# Substitutions in an antibody Fv against a cupin domain-containing protein

The target was a bacterial cupin domain-containing protein.

Target sequence: MKITKISANANGDSVFSEIEIDLRDAGDIGRLSKRFPVKEIIFRETGPDYDYDFHNAPQKQFVISLDGETEIETSLGEKHVLRAGDILLSADTTGKGHRARSLDGKKRRSIFVVLGDDNAEFE

Starting heavy and light chains, each numbered sequentially: VH: QVQLVQSGAEVKKPGSSVKVSCKASGYGSTSYFIHWVRQAPGQGLEWIGYIKIDTGKTEYNQNFKDKATITADESTNTAYMELSSLRSEDTAFYFCAVLSLSNHYWGQGTTVTVSS VL: DIQLTQSPSSLSASVGDRVTMSCKSSQSLLNEELNVHLLAWYQQKPGKAPKLLIYWASRLESGVPSRFSGSGSGTDFTLTISSLQPEDIATYYCHQFLKGSTFGGGTKLEIK

All structures and effects described here were predicted by a model and remain untested by experiment.

## Heavy S31L

Heavy S31L was predicted to weaken binding severely. In CDR-H1, Ser31 had hydrogen-bonded to target Glu73 and met target Arg99 through packing and a backbone hydrogen bond. Leucine lacks the hydroxyl, which may have mattered, but the variant could not be placed reliably on the target. The starting design remained the parent.

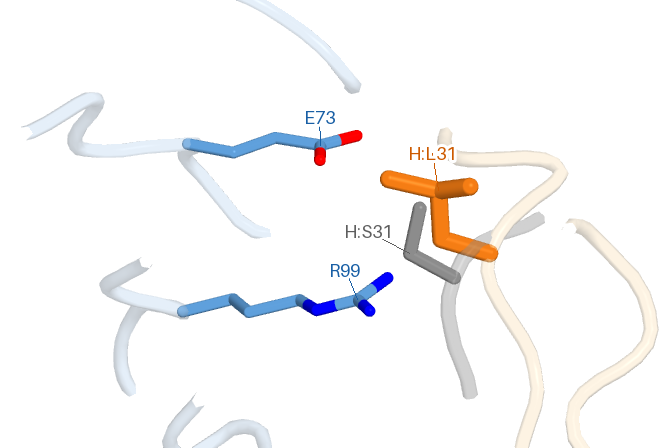
Heavy S31L beside target Glu73 and Arg99, with the old side chain gray, the new one orange and target residues blue. Only one of the repeated predictions is pictured each time, with dashes for its possible hydrogen bonds; only those that persist from model to model count as bonds in the text.

## Heavy L99S and light W56G

Together, heavy L99S and light W56G were computed to be highly unfavorable. Heavy Leu99 had only grazed target Asp53, whereas light Trp56, in CDR-L2, had rested against target Asn56, Ala57 and Pro58. Losing that broad ring was a plausible cause, although neither substitution was tried alone and no dependable complex emerged.

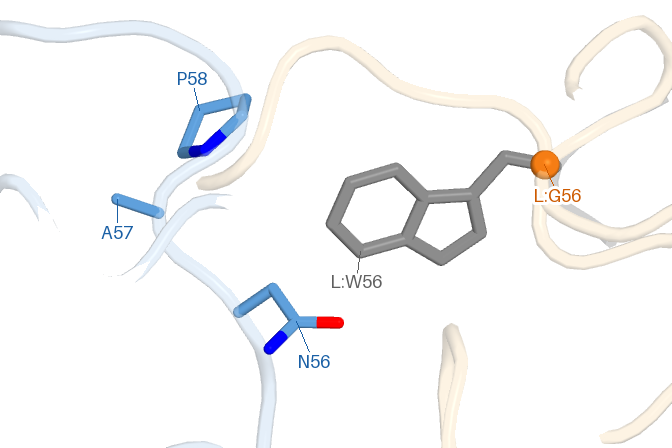
Light W56G, overlaid on the parent's pose, with target Asn56, Ala57 and Pro58.

## Heavy G28T

Heavy G28T was expected to reduce affinity sharply. Gly28, in CDR-H1, had shared a main-chain hydrogen bond with target Ser75. Threonine lay against target Leu76 instead, and heavy Tyr27 and Ser29 both lost their packing against target Phe54. Glycine may have allowed a loop shape that a side chain hindered.

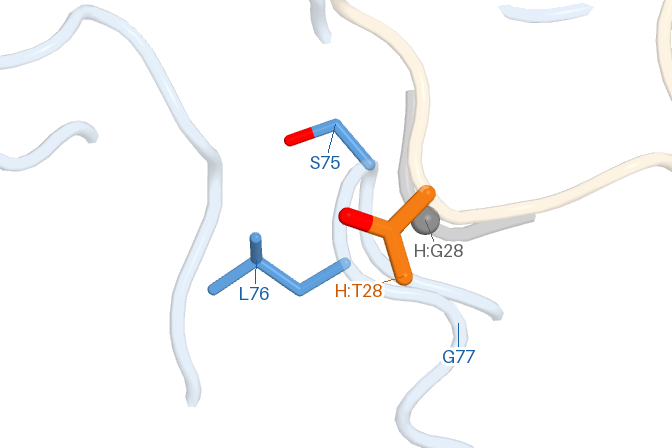
Heavy G28T near target Ser75, Leu76 and Gly77.

## Heavy F33H and S100K

Combining heavy F33H and S100K was predicted to impair binding greatly. In CDR-H1, histidine replaced packing against target Asp53 with a hydrogen bond. In CDR-H3, lysine gave up serine's bond to the target Phe54 backbone and reached the backbones of Gly95 and Lys96. The new bonds apparently did not repay what was lost.

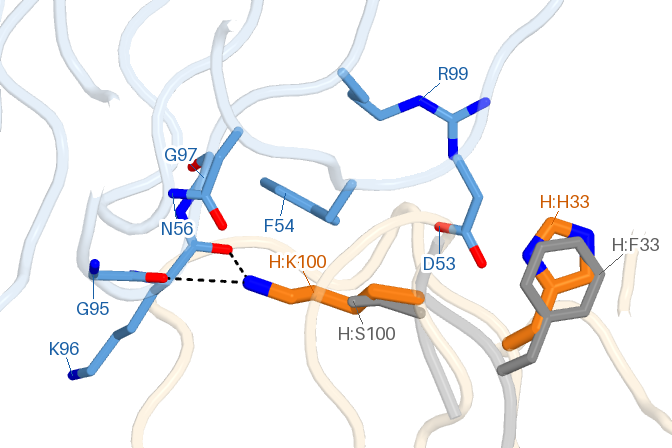
Heavy F33H and S100K with target Asp53, Phe54, Gly95 and Lys96.

## Heavy S102T and light E33D

Heavy S102T with light E33D was predicted to diminish binding. Heavy Ser102, in CDR-H3, had hydrogen-bonded to both the backbone and side chain of target Asn56; threonine kept only the backbone bond. In CDR-L1, aspartate lost light Glu33's salt bridge to target Arg44 and its hydrogen bond to target Tyr50, probably because it is one carbon shorter.

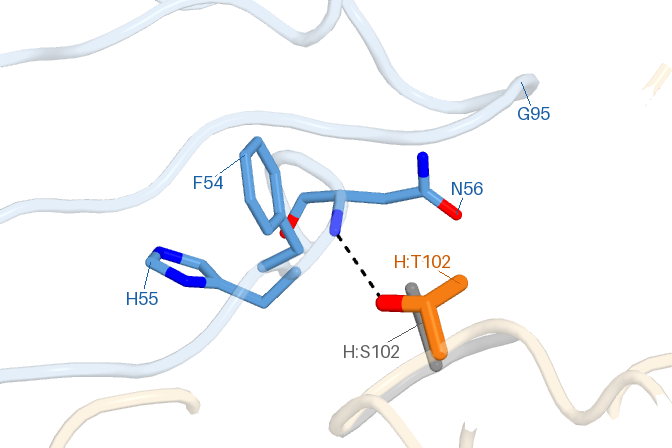
Heavy S102T among target Phe54, His55, Asn56 and Gly95.

## Heavy S102Q

On its own, heavy S102Q was computed to be very unfavorable. The model found no trustworthy placement for this variant. Glutamine can donate and accept hydrogen bonds, but it was probably too long to reproduce serine's pair with target Asn56.

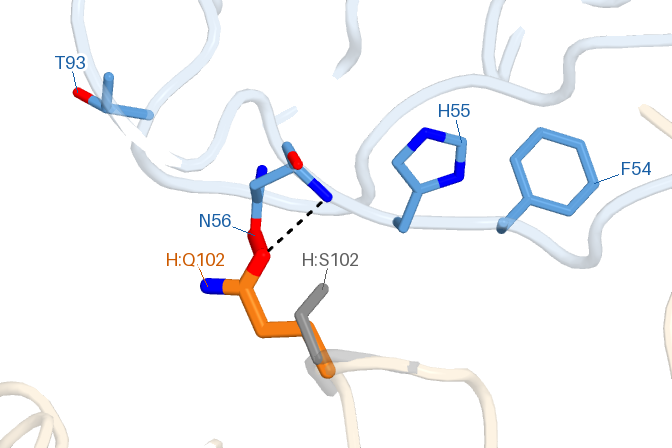
Heavy S102Q with target Phe54, His55, Asn56 and Thr93.

## Heavy G28F

Heavy G28F was predicted to weaken binding substantially. The ring lay against target Phe54, Ser75 and Lys96, but glycine's main-chain bond to Ser75 disappeared, as did the contacts of heavy Val2 and Gly26 with target Lys96. Added packing seemingly could not offset the disturbed loop.

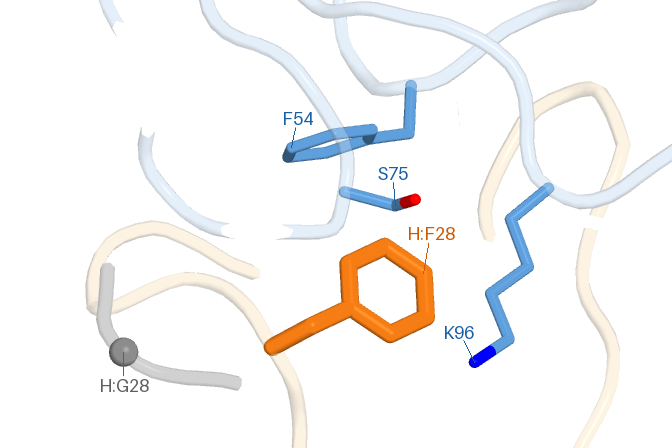
Heavy G28F with target Phe54, Ser75 and Lys96, the parent overlaid on the new pose.

## Heavy G28S

Heavy G28S was expected to reduce affinity greatly. Like threonine, serine touched target Leu76 and lost the Ser75 bond, while heavy Tyr27 again lost its packing against target Phe54. That so small a side chain did this suggested a need for glycine itself.

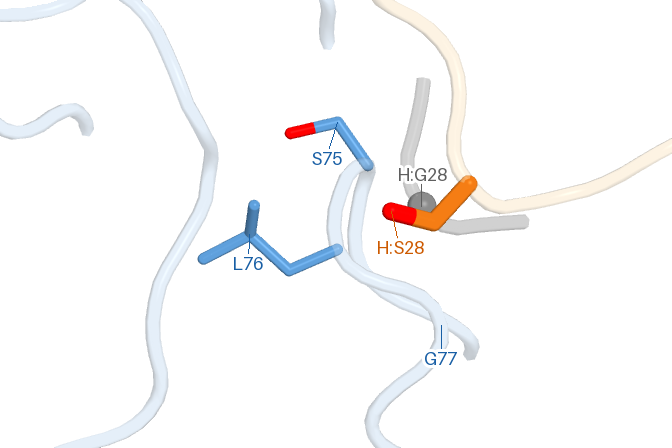
Heavy G28S near target Ser75, Leu76 and Gly77.

## Heavy S102Y

The substitution heavy S102Y was predicted to impair binding severely. Serine had fitted against target His55 and Asn56, where an aromatic ring probably lacked room, though the variant's structure was too uncertain to confirm a clash.

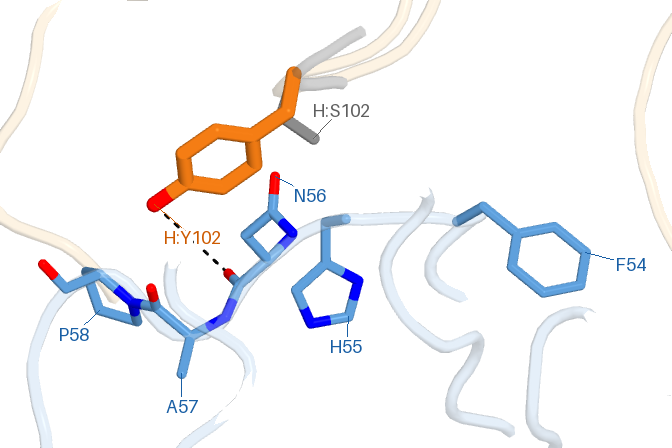
Heavy S102Y alongside target Phe54 through Pro58.

## Light V36I

Light V36I was computed to be unfavorable. At this CDR-L1 position, both valine and isoleucine only brushed target Pro58, and elsewhere heavy Tyr27 gained packing against target Lys96. These contacts did not explain the decline.

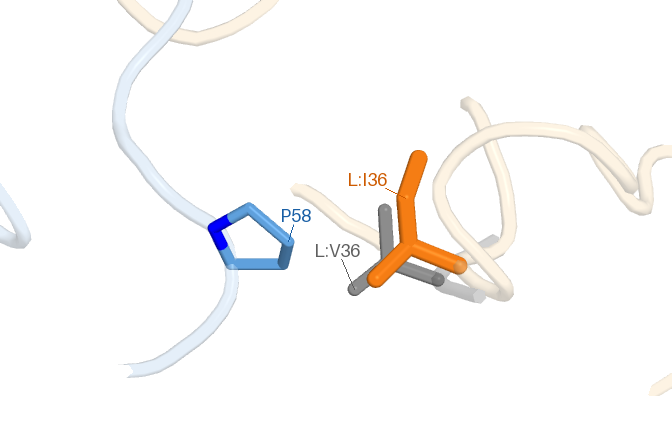
Light V36I beside target Pro58.

## Heavy S102N and light L34Y

Pairing heavy S102N with light L34Y was predicted to diminish binding sharply. Light Leu34, in CDR-L1, had nestled among target Tyr52, His55 and Pro58, while heavy Ser102 held target Asn56. Either larger replacement might have crowded this target loop, but without a reliable structure the cause stayed open.

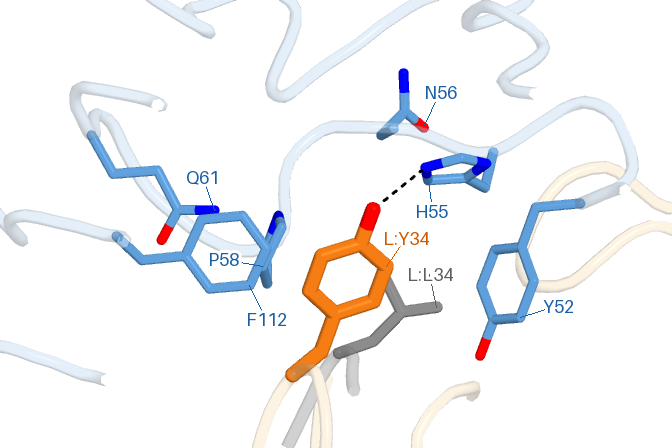
Light L34Y with nearby target residues, including Tyr52, His55 and Pro58.

## Heavy N103H

Heavy N103H was predicted to improve binding. In CDR-H3, Asn103 had made only glancing contact with target Asn56, Gly95 and Lys96. Histidine hydrogen-bonded to Asn56 and the Gly95 backbone, perhaps because its ring carried polar atoms slightly farther out. Heavy Ser102 lost some packing but kept both hydrogen bonds. This variant became the parent.

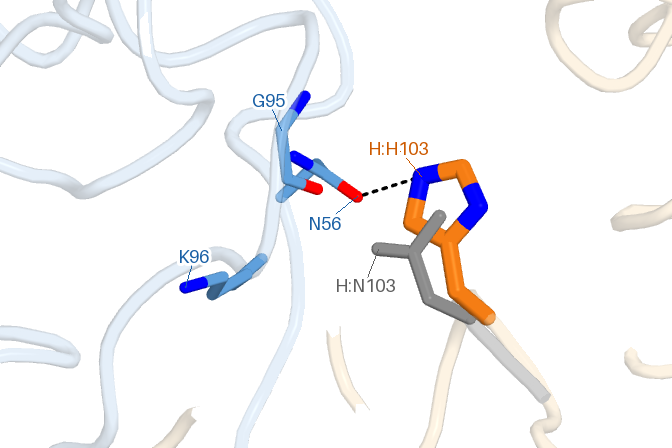
Heavy N103H with target Asn56, Gly95 and Lys96.

## Heavy G28F on the N103H parent

Added to the new parent, heavy G28F was expected to reduce affinity drastically. Glycine had still been bonded to the target Ser75 backbone, and this time its replacement yielded no credible complex. Heavy His103 evidently did not make the position more tolerant.

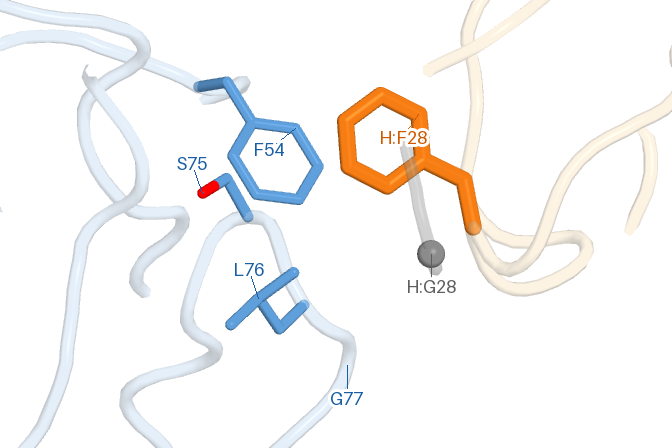
Heavy G28F near target Phe54, Ser75, Leu76 and Gly77.

## Heavy S100Y and light E33M

Heavy S100Y with light E33M was computed to be strongly unfavorable. Tyrosine lay against target Asp53 and Phe54 but lost serine's bond to the Phe54 backbone. Methionine preserved packing against target Arg44, Tyr50 and Tyr52, without glutamate's salt bridge or hydrogen bond. Either polar loss could have contributed.

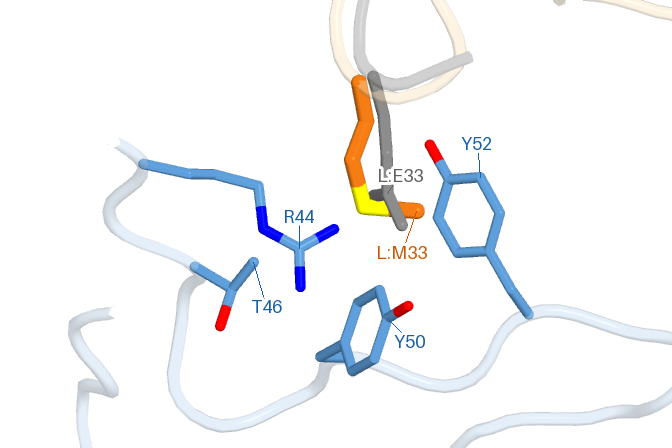
Light E33M with target Arg44, Thr46, Tyr50 and Tyr52.

## Heavy S102R and light W56I

The variant carrying heavy S102R and light W56I was predicted to weaken binding greatly, and its placement was uncertain. Arginine was probably too bulky for serine's site at target Asn56, while isoleucine offered less surface than tryptophan to target Asn56 and Pro58. The N103H design remained the parent.

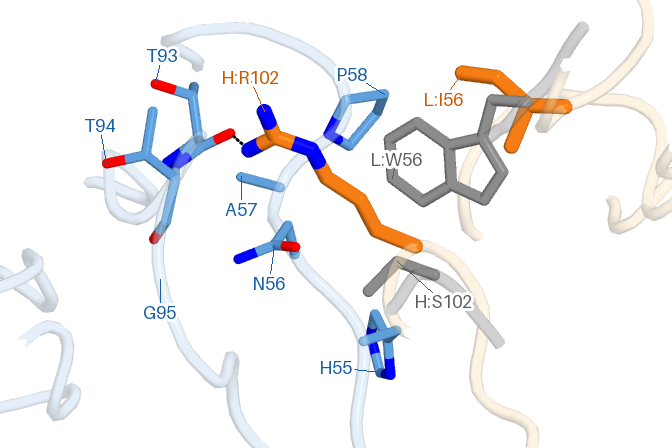
Heavy S102R and light W56I with target His55 through Pro58 and Thr93 through Gly95.

## Heavy S31Y and light V36M

Heavy S31Y together with light V36M was predicted to strengthen binding, and both were kept. Heavy Ser31 had contacted target Arg99, whereas tyrosine lay against target Asp53, Phe54 and Lys96. The longer light Met36 pressed against target Pro58, which valine had scarcely reached.

The antibody also shifted. Heavy Gly28 and Thr30 took over from Gly26 in making backbone bonds with target Lys96, and heavy Tyr32 gained one with target Asp53. Fuller packing in this new arrangement may explain the gain, but neither substitution could be credited alone.

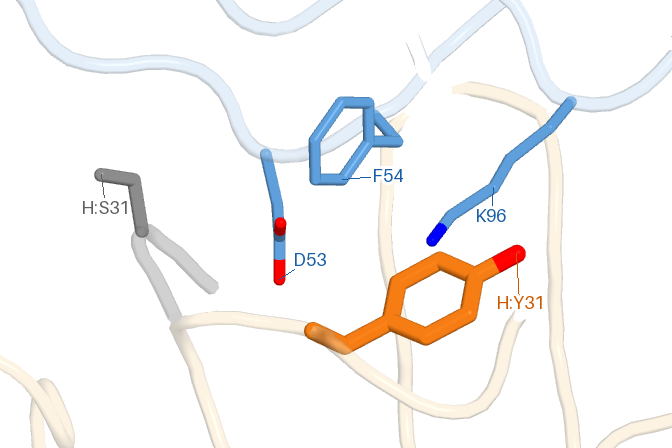
Heavy S31Y with target Asp53, Phe54 and Lys96, the parent overlaid on the new pose.

## Heavy S31Y, heavy N103H and light V36M together

The best design carried these three substitutions, which were expected to enhance affinity over the start.

Final sequence: VH: QVQLVQSGAEVKKPGSSVKVSCKASGYGSTYYFIHWVRQAPGQGLEWIGYIKIDTGKTEYNQNFKDKATITADESTNTAYMELSSLRSEDTAFYFCAVLSLSHHYWGQGTTVTVSS VL: DIQLTQSPSSLSASVGDRVTMSCKSSQSLLNEELNMHLLAWYQQKPGKAPKLLIYWASRLESGVPSRFSGSGSGTDFTLTISSLQPEDIATYYCHQFLKGSTFGGGTKLEIK

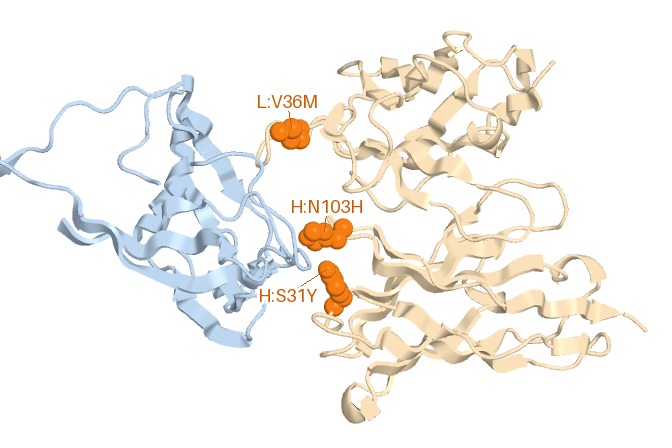
The final complex, with the target pale blue, the antibody pale orange and the substituted side chains as orange spheres.

## What the predictions favored

The modelled interface centered on the target loop from Tyr50 to Pro58. There the predictions favored small hydroxyl side chains, heavy Ser100 and Ser102, bonding to the target's Phe54 backbone and Asn56, with the polar ring of heavy His103 reaching target Asn56 and Gly95. Light Trp56, Leu34 and Met36 supplied hydrophobic cover for target Pro58.

Charges were matched around that core. The long, acidic light Glu33 paired with target Arg44, and in the final pose heavy Lys52 paired with target Asp51 and heavy Asp54 with target Arg99. Aromatic heavy Tyr31, Tyr32 and Phe33 gathered around target Asp53 and Phe54, though Tyr31 was supported only alongside light Met36.

The predictions argued most directly against replacing heavy Gly28, enlarging heavy Ser102, or placing leucine at heavy 31 or isoleucine at light 36. On the less direct evidence of paired substitutions, they also disfavored enlarging heavy Ser100, shortening or neutralizing light Glu33, and removing the ring of light Trp56.